# Reading a minibinder interface, side chain by side chain

Let's begin with a methionine. It sits in a helix of our target, 2'-deoxynucleoside 5'-phosphate N-hydrolase 1 isoform X2 from Percomorphaceae, and side chains from a 78-residue minibinder gather around it.

Here is the target: MNVYFCGSIRGGRDDVHVYRRIVQKLQSYGSVLTEHVSCSELTDRVIVAEVTQPSLGVGYELGRAVDMKKKILCLFRPSSGRRLSAMIRGAEDGEMFTVKDYREEEVEKVLEEFFNNLKRT

And here is the starting binder: QFYIDLSKVDKKKLEKYLKGMAKAAKDPKKMEKYAKKMIKALDKGDEKKFNKYLKKLAELDGLAPAEAAAFIGDAVKN

Predicted starting complex, target first:
């Protein structure tokens, strides 16, 4: 399985730590691809986006993924004290576009639940 | 000007999307106001008013209009 991960390049130290943790867990499900590696559409089957830090780059990747009808998981960390964009929350449909609020210590569990559900479908 | 091709908009998808967006908004009443005006503009085929209220809706959420137009346009296509 190919998983495309995107997160904000403007993230602080806490964001980078969490991104690394997410990528490490995603590697247990398959090859993990990021913005730095150009890949064909066939290599990006699932999009996982960390959306706590606002980012134009992540927004564009998500819009493209929606248009291409990819499965999307957005991860938002409320402990940041930030509010997630209504644009992203409004796109949630429980099928192709999923938004999950998480605490850092729970992120692997959230990922496990999401990917286990993909295997059953 | 950034805008959405109204001929390609699925009205039911747009209504569902805007309803979800309003529920998540910092100011749900103002978001609902702009959403209703966007739907009315869609019904009339009035692209100028549609883009006007798309811009206001984006600004309420702290987004650039171009970003909002691109994302929402993809989400509500036929």
């Amino acid at each position: 399985m190919n998983v495309y991960f995107c997160g904000s390049i403007r993230g602080g130290r806490d964001d980078v730590h969490v991104y690394r943790r997410i990528v490490q867990k995603l590697q247990s499900y398959g090859s993990v691809l990021t913005e730095h590696v150009s890949c064909s559409e066939l290599t990006d089957r699932v999009i996982v986006a960390e959306v706590t830090q606002p980012s134009l780059g992540v927004g564009y990747e998500l819009g493209r993924a929606v248009d291409m009808k990819k499965k999307i998981l957005c991860l938002f960390r409320p402990s940041s004290g930030r509010r997630l964009s209504a644009m992203i929350r409004g796109a949630e449909d429980g099928e192709m576009f999923t938004v999950k609020d998480y605490r850092e210590e729970e992120v692997e569990k959230v990922l496990e639940e999401f990917f286990n559900n993909l295997k059953r479908t | 000007q950034f805008y959405i091709d109204l001929s390609k908009v699925d009205k039911k998808k747009l209504e569902k999307y805007l309803k979800g967006m309003a529920k998540a908004a910092k100011d749900p009443k103002k978001m609902e106001k702009y959403a209703k005006k966007m739907i009315k503009a869609l019904d009339k085929g009035d692209e100028k008013k549609f883009n006007k209220y798309l811009k206001k809706l984006a600004e309420l959420d702290g987004l650039a209009p171009a970003e909002a137009a691109a994302f929402i346009g993809d989400a509500v296509k036929n």

Every structure and outcome here comes from computation, with nothing measured by experiment.

That methionine is target M87, and the binder meets it with Y17 and M21 from helix 1, L63 from a loop, and F71 from helix 4. Nearby, binder D61 in helix 3 forms a salt bridge with target R83 and hydrogen bonds to S85 and the backbone of A86 and M87. The starting binder is our first working design, and a substitution carries forward only when its variant ranks higher.

## 1. M21G/D61F

From what the model says, M21G/D61F likely diminishes binding greatly. Binder M21 normally rests on target A86 and M87, beside the polar network of D61. Glycine removes a packing side chain, and phenylalanine cannot make aspartate's hydrogen bonds. The variant has no reliable placement, and either change could be responsible.

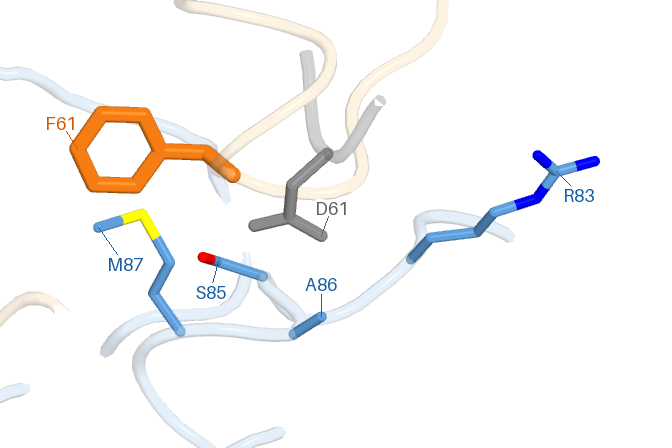
Binder D61F, with the old side chain in gray, the new one in orange, and target R83, S85, A86 and M87 in blue. In every panel, a dashed line is a polar contact in that particular model; the description keeps to bonds found in a majority of the models.

## 2. D61N

In terms of predicted binding, D61N makes the binder inferior to the working design. Asparagine is nearly aspartate's size, yet it only grazes target A86, losing the salt bridge and hydrogen bonds. We can infer that shape alone is insufficient, and that this spot prefers a charged hydrogen-bond acceptor.

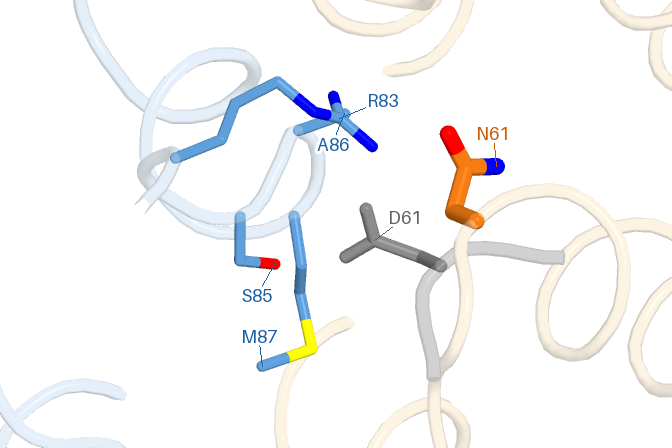
Binder D61N beside target R83, S85, A86 and M87.

## 3. D61K/D74N

The computed interface for D61K/D74N is likely far worse than the working design's. Lysine puts a positive charge where the binder pairs with target R83. In helix 4, D74N removes a negative charge close to target D67, which could ease repulsion, but with no dependable structure we cannot separate the effects.

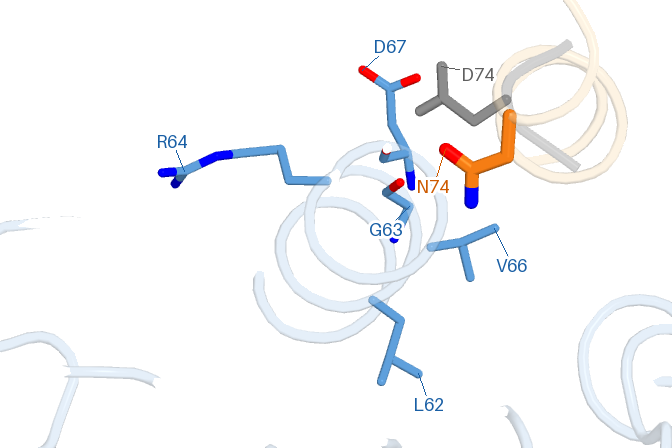
Binder D74N, overlaid on the earlier design's pose, near target G63, R64 and D67.

## 4. A24K/E67D

The predicted grip of the A24K/E67D variant neither tightens nor loosens appreciably. In helix 1, alanine touches target A86 and R89, whereas lysine lies against R89 and G90 and makes a backbone hydrogen bond to R83. In helix 4, the shorter acid keeps target L56 and adds G59. Binder A68 and I72 gain contact with target M87, while F71 loses target G63. The contacts shift without a net benefit, so we keep neither substitution.

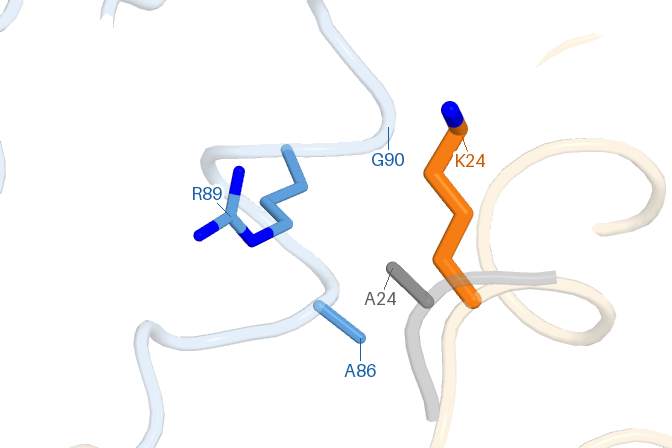
Binder A24K with target A86, R89 and G90.

## 5. K26W

It seems from the model that K26W, placed in the working design, is unfavorable to binding. This loop position leans on target R83 as either lysine or tryptophan, and binder A68 even gains contact with target M87. The contacts don't explain the decline.

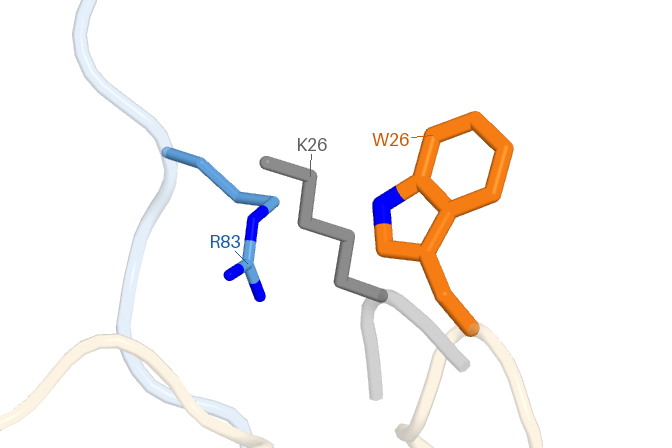
Binder K26W next to target R83.

## 6. D61L

The model says D61L likely weakens binding severely. Leucine branches much as aspartate does, but offers nothing to the charge of target R83 or the hydroxyl of S85. That missing polar chemistry may be why no convincing complex emerges.

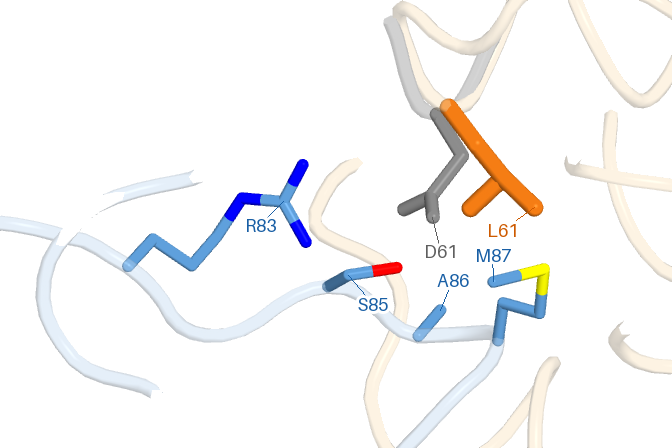
Binder D61L, superimposed on the earlier design's pose, with target R83, S85, A86 and M87.

## 7. M21R/K26R

For binding the target, M21R/K26R is predicted to be far inferior to the working design, and its position on the target is uncertain. K26R preserves the loop's charge beside target R83, while M21R brings a charge to the nonpolar A86 and M87. The latter looks more disruptive, though this pair cannot establish that.

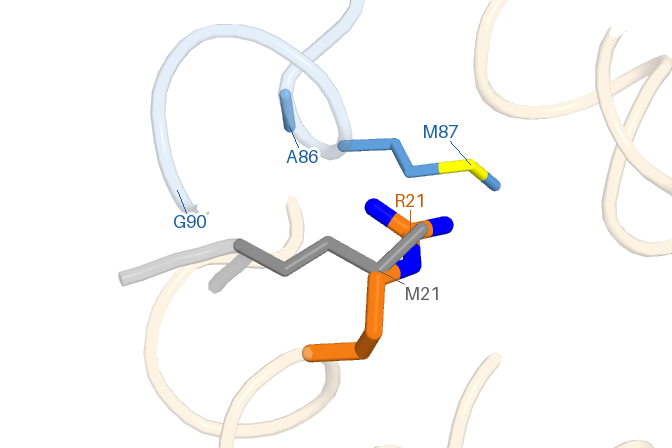
Binder M21R with target A86, M87 and G90.

## 8. D61P

With D61P, the modelled interface is likely much poorer than the working design's. Proline cannot reproduce aspartate's bonds to target R83, S85 and the adjoining backbone, and it may also distort helix 3. Both are inferences, since we have no trustworthy arrangement to inspect.

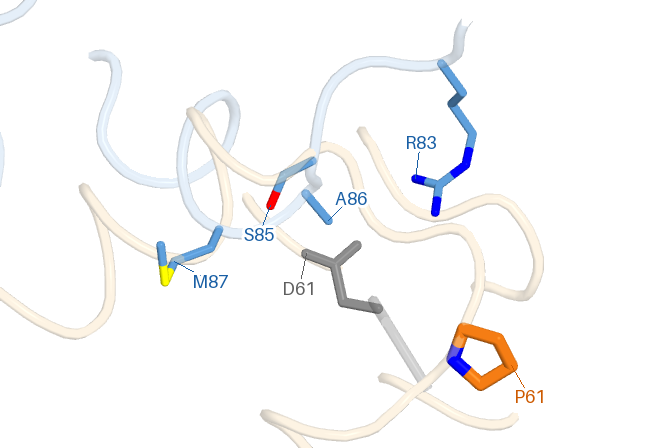
Binder D61P, laid onto the earlier design's pose, beside target R83, S85, A86 and M87.

## 9. D61V

The computed grip of the D61V variant loosens sharply, and the model cannot place it with confidence. Valine's side chain accepts no hydrogen bonds, so it would presumably leave target S85 and the backbone of A86 and M87 without the partner that aspartate provides.

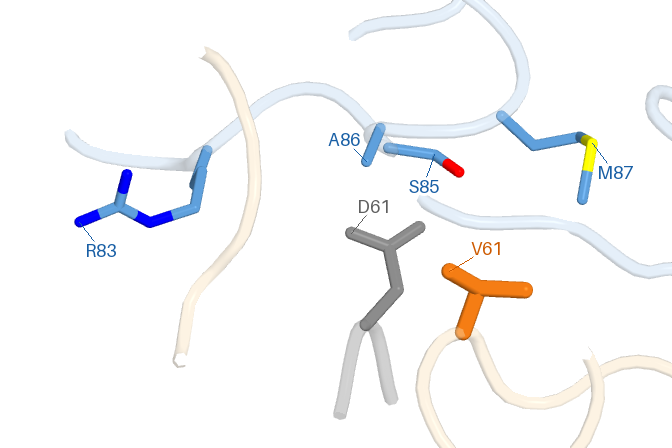
Binder D61V near target R83, S85, A86 and M87.

## 10. A68G

In the working design, A68G appears strongly unfavorable to predicted binding, leaving no well-defined complex. This helix 4 alanine only brushes target M87, so its contacts hardly explain so large a loss. Perhaps glycine destabilizes the helix, or perhaps even a little nonpolar cover matters here.

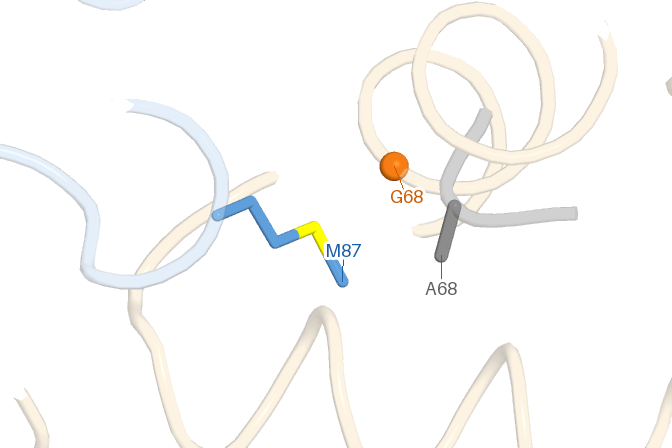
Binder A68G beside target M87.

## 11. E67R/F71W

According to the model, E67R/F71W likely reduces binding drastically. Binder E67 touches target L56, while F71 nestles among L62, G63, M87, A91 and F97. Tryptophan may be too large for that pocket, and the charge reversal may also hurt. Without a credible structure or separate substitutions, we cannot apportion the loss.

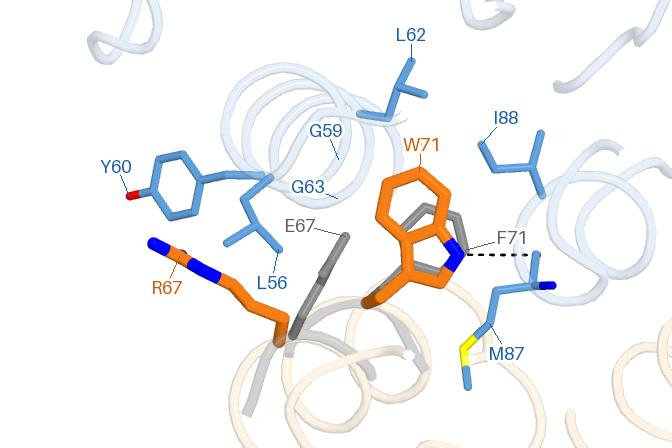
Binder E67R/F71W with target residues including L56, L62, G63 and M87.

## 12. A68M

As for binding the target, A68M is expected to make the binder superior to the working design. Where alanine scarcely reaches target M87, methionine settles against it. A longer, flexible, nonpolar side chain plausibly fills spare room, which also fits the loss with glycine. M68 joins the working design.

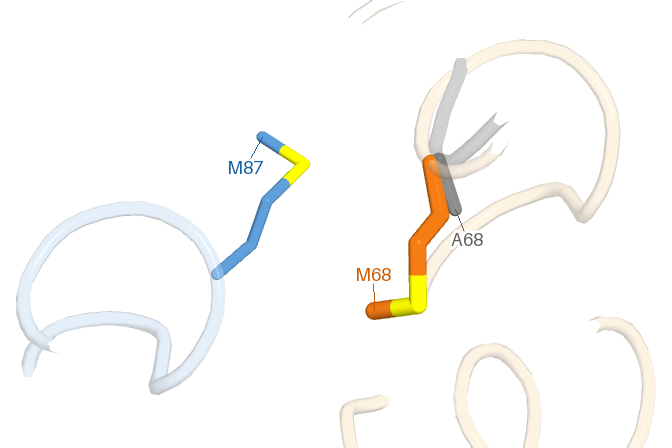
Binder A68M beside target M87.

## 13. L63Y/M68D

The predicted interface for L63Y/M68D is likely far worse than that of our updated working design. Both original side chains lie against target M87. Tyrosine may crowd the loop, and aspartate would be costly to bury against methionine, but no reliable geometry tells us which matters more.

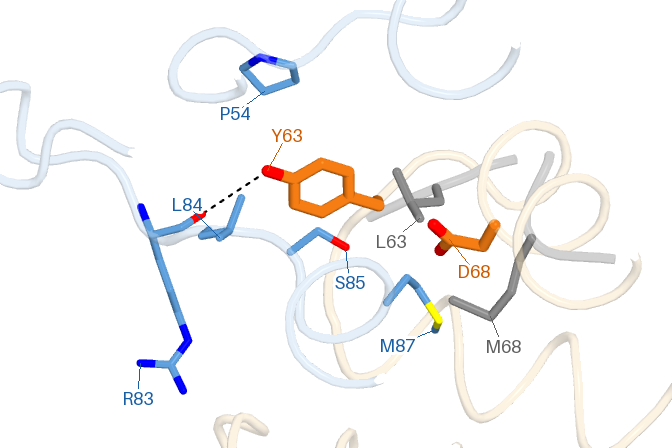
Binder L63Y/M68D with target P54, R83, L84, S85 and M87.

## 14. K26G/A75I

The modelled grip of the K26G/A75I variant tightens. In helix 4, isoleucine makes real contact with target V66, which alanine only skims, while glycine gives up most of the loop's contact with target R83. Added hydrophobic packing is an attractive explanation, although neither substitution is tested alone. We carry both forward.

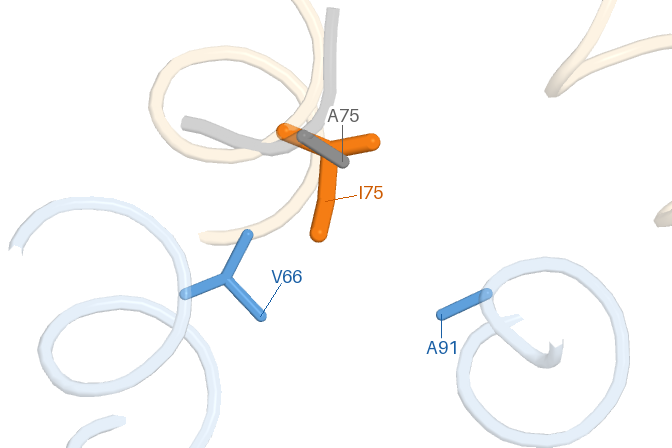
Binder A75I with target V66 and A91.

## 15. L63S/A70S

It seems that L63S/A70S, placed in the working design, is favorable to computed binding. Binder S63 largely lets go of target M87, while S70 meets Y60, where alanine has no steady partner. Elsewhere, binder D61 loses its hydrogen bond to the M87 backbone, and binder E67 trades contact with target L56 for hydrogen bonds to the backbone of G57, V58 and G59.

That stretch begins a target helix, where exposed backbone NH groups suit a carboxylate. The benefit may therefore be indirect, and both serines stay.

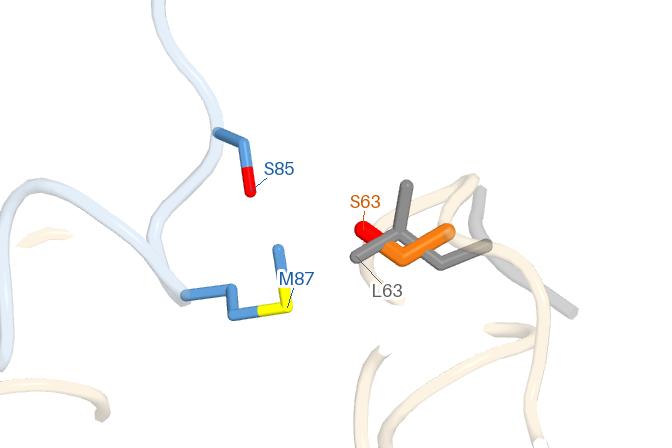
Binder L63S near target S85 and M87.

## 16. E67L/K77E

From what the model says, E67L/K77E likely has little effect on binding. Leucine gives up glutamate's hydrogen bonds but lies against target L56, G59, Y60 and M87. In the terminal loop, K77E loses the salt bridge to target D67. Binder D74 gains target R64, while S70 loses Y60 and F71 loses G59. New nonpolar packing may offset the lost polar bonds. We keep E67 and K77.

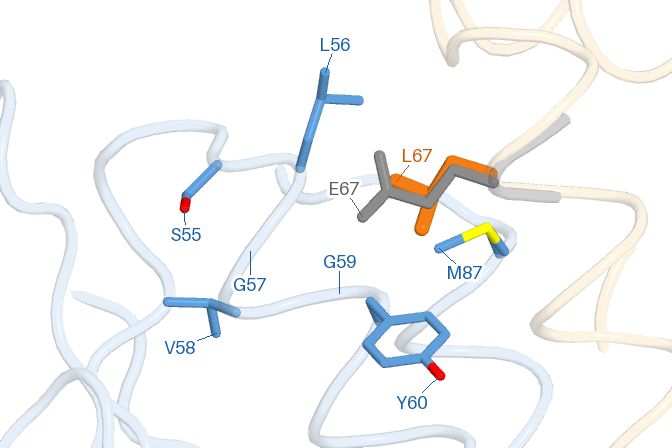
Binder E67L with target S55 through Y60 and M87.

## 17. G20K/S63L

In terms of predicted binding, G20K/S63L leaves the binder on par with the working design. In helix 1, glycine hardly meets target G90, whereas lysine rests on it and hydrogen bonds to the E92 backbone. Leucine recovers contact with target M87, and binder D61 regains its bond to that residue's backbone. These added contacts don't explain the tie, and neither substitution is retained.

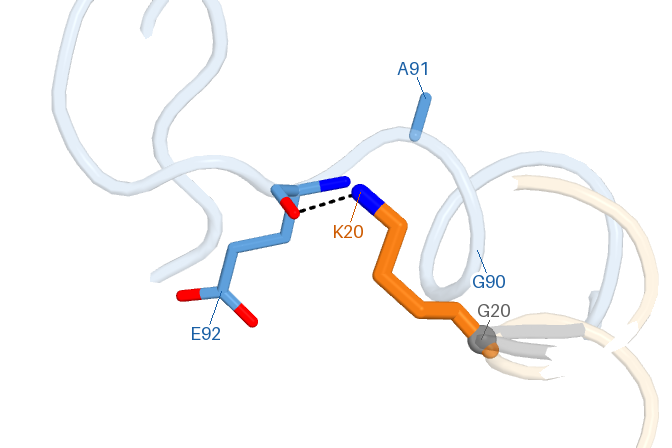
Binder G20K with target G90, A91 and E92.

## 18. D61M

The computed interface for D61M is likely worse than the working design's. Methionine touches target A86 and M87 but loses the hydrogen bonds to S85 and the A86 backbone. Binder E67 also exchanges its bonds to target G57, V58 and G59 for contact with L56, while I75 gains target A91. Aspartate has no salt bridge to R83 in this working design, so its hydrogen bonds seem valuable in themselves. D61 stays.

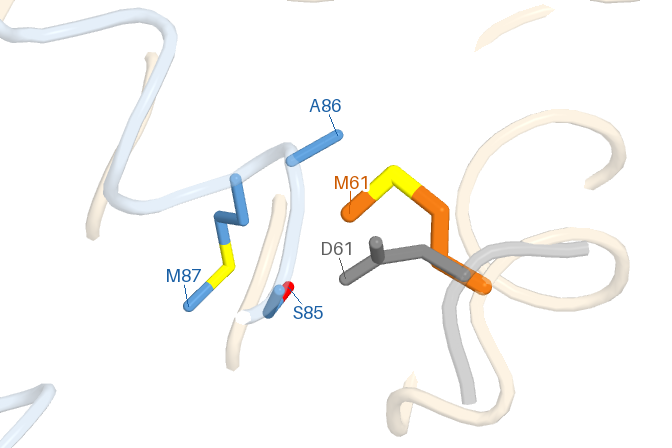
Binder D61M beside target S85, A86 and M87.

## What this target wants

The best of the series is design 15, which carries K26G/L63S/A68M/A70S/A75I and is predicted to bind far better than the start.

Here is its sequence: QFYIDLSKVDKKKLEKYLKGMAKAAGDPKKMEKYAKKMIKALDKGDEKKFNKYLKKLAELDGSAPAEMASFIGDIVKN

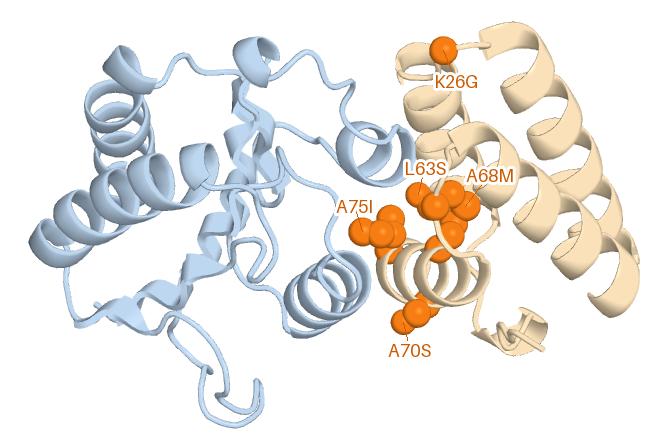
The whole final complex, with the target pale blue, the binder pale orange, and side chains that differ from the start as orange spheres.

In this confidently modelled interface, the predictions favor nonpolar cover around target M87, supplied by binder Y17, M21, M68 and F71, with I75 extending it to target V66. Methionine at 68 has the cleanest support, because it helps on its own. Y17 is never varied, and the evidence for M21, F71 and I75 comes from paired substitutions.

Beside that patch, the predictions favor aspartate at binder position 61, accepting hydrogen bonds from target S85 and the neighboring backbone. Every replacement tried ranks lower, even asparagine. Position 67 looks more tolerant: glutamate caps a target helix in the design with S63 and S70, yet leucine paired with K77E does about as well.

The predictions argue against glycine at binder position 68 and tryptophan at 26. Less certainly, since these come in pairs, they disfavor glycine or arginine at 21, aspartate at 68, tyrosine at 63, arginine at 67 and tryptophan at 71. What they favor overall is a snug, uncharged surface against the target's methionine, with an aspartate anchored beside it.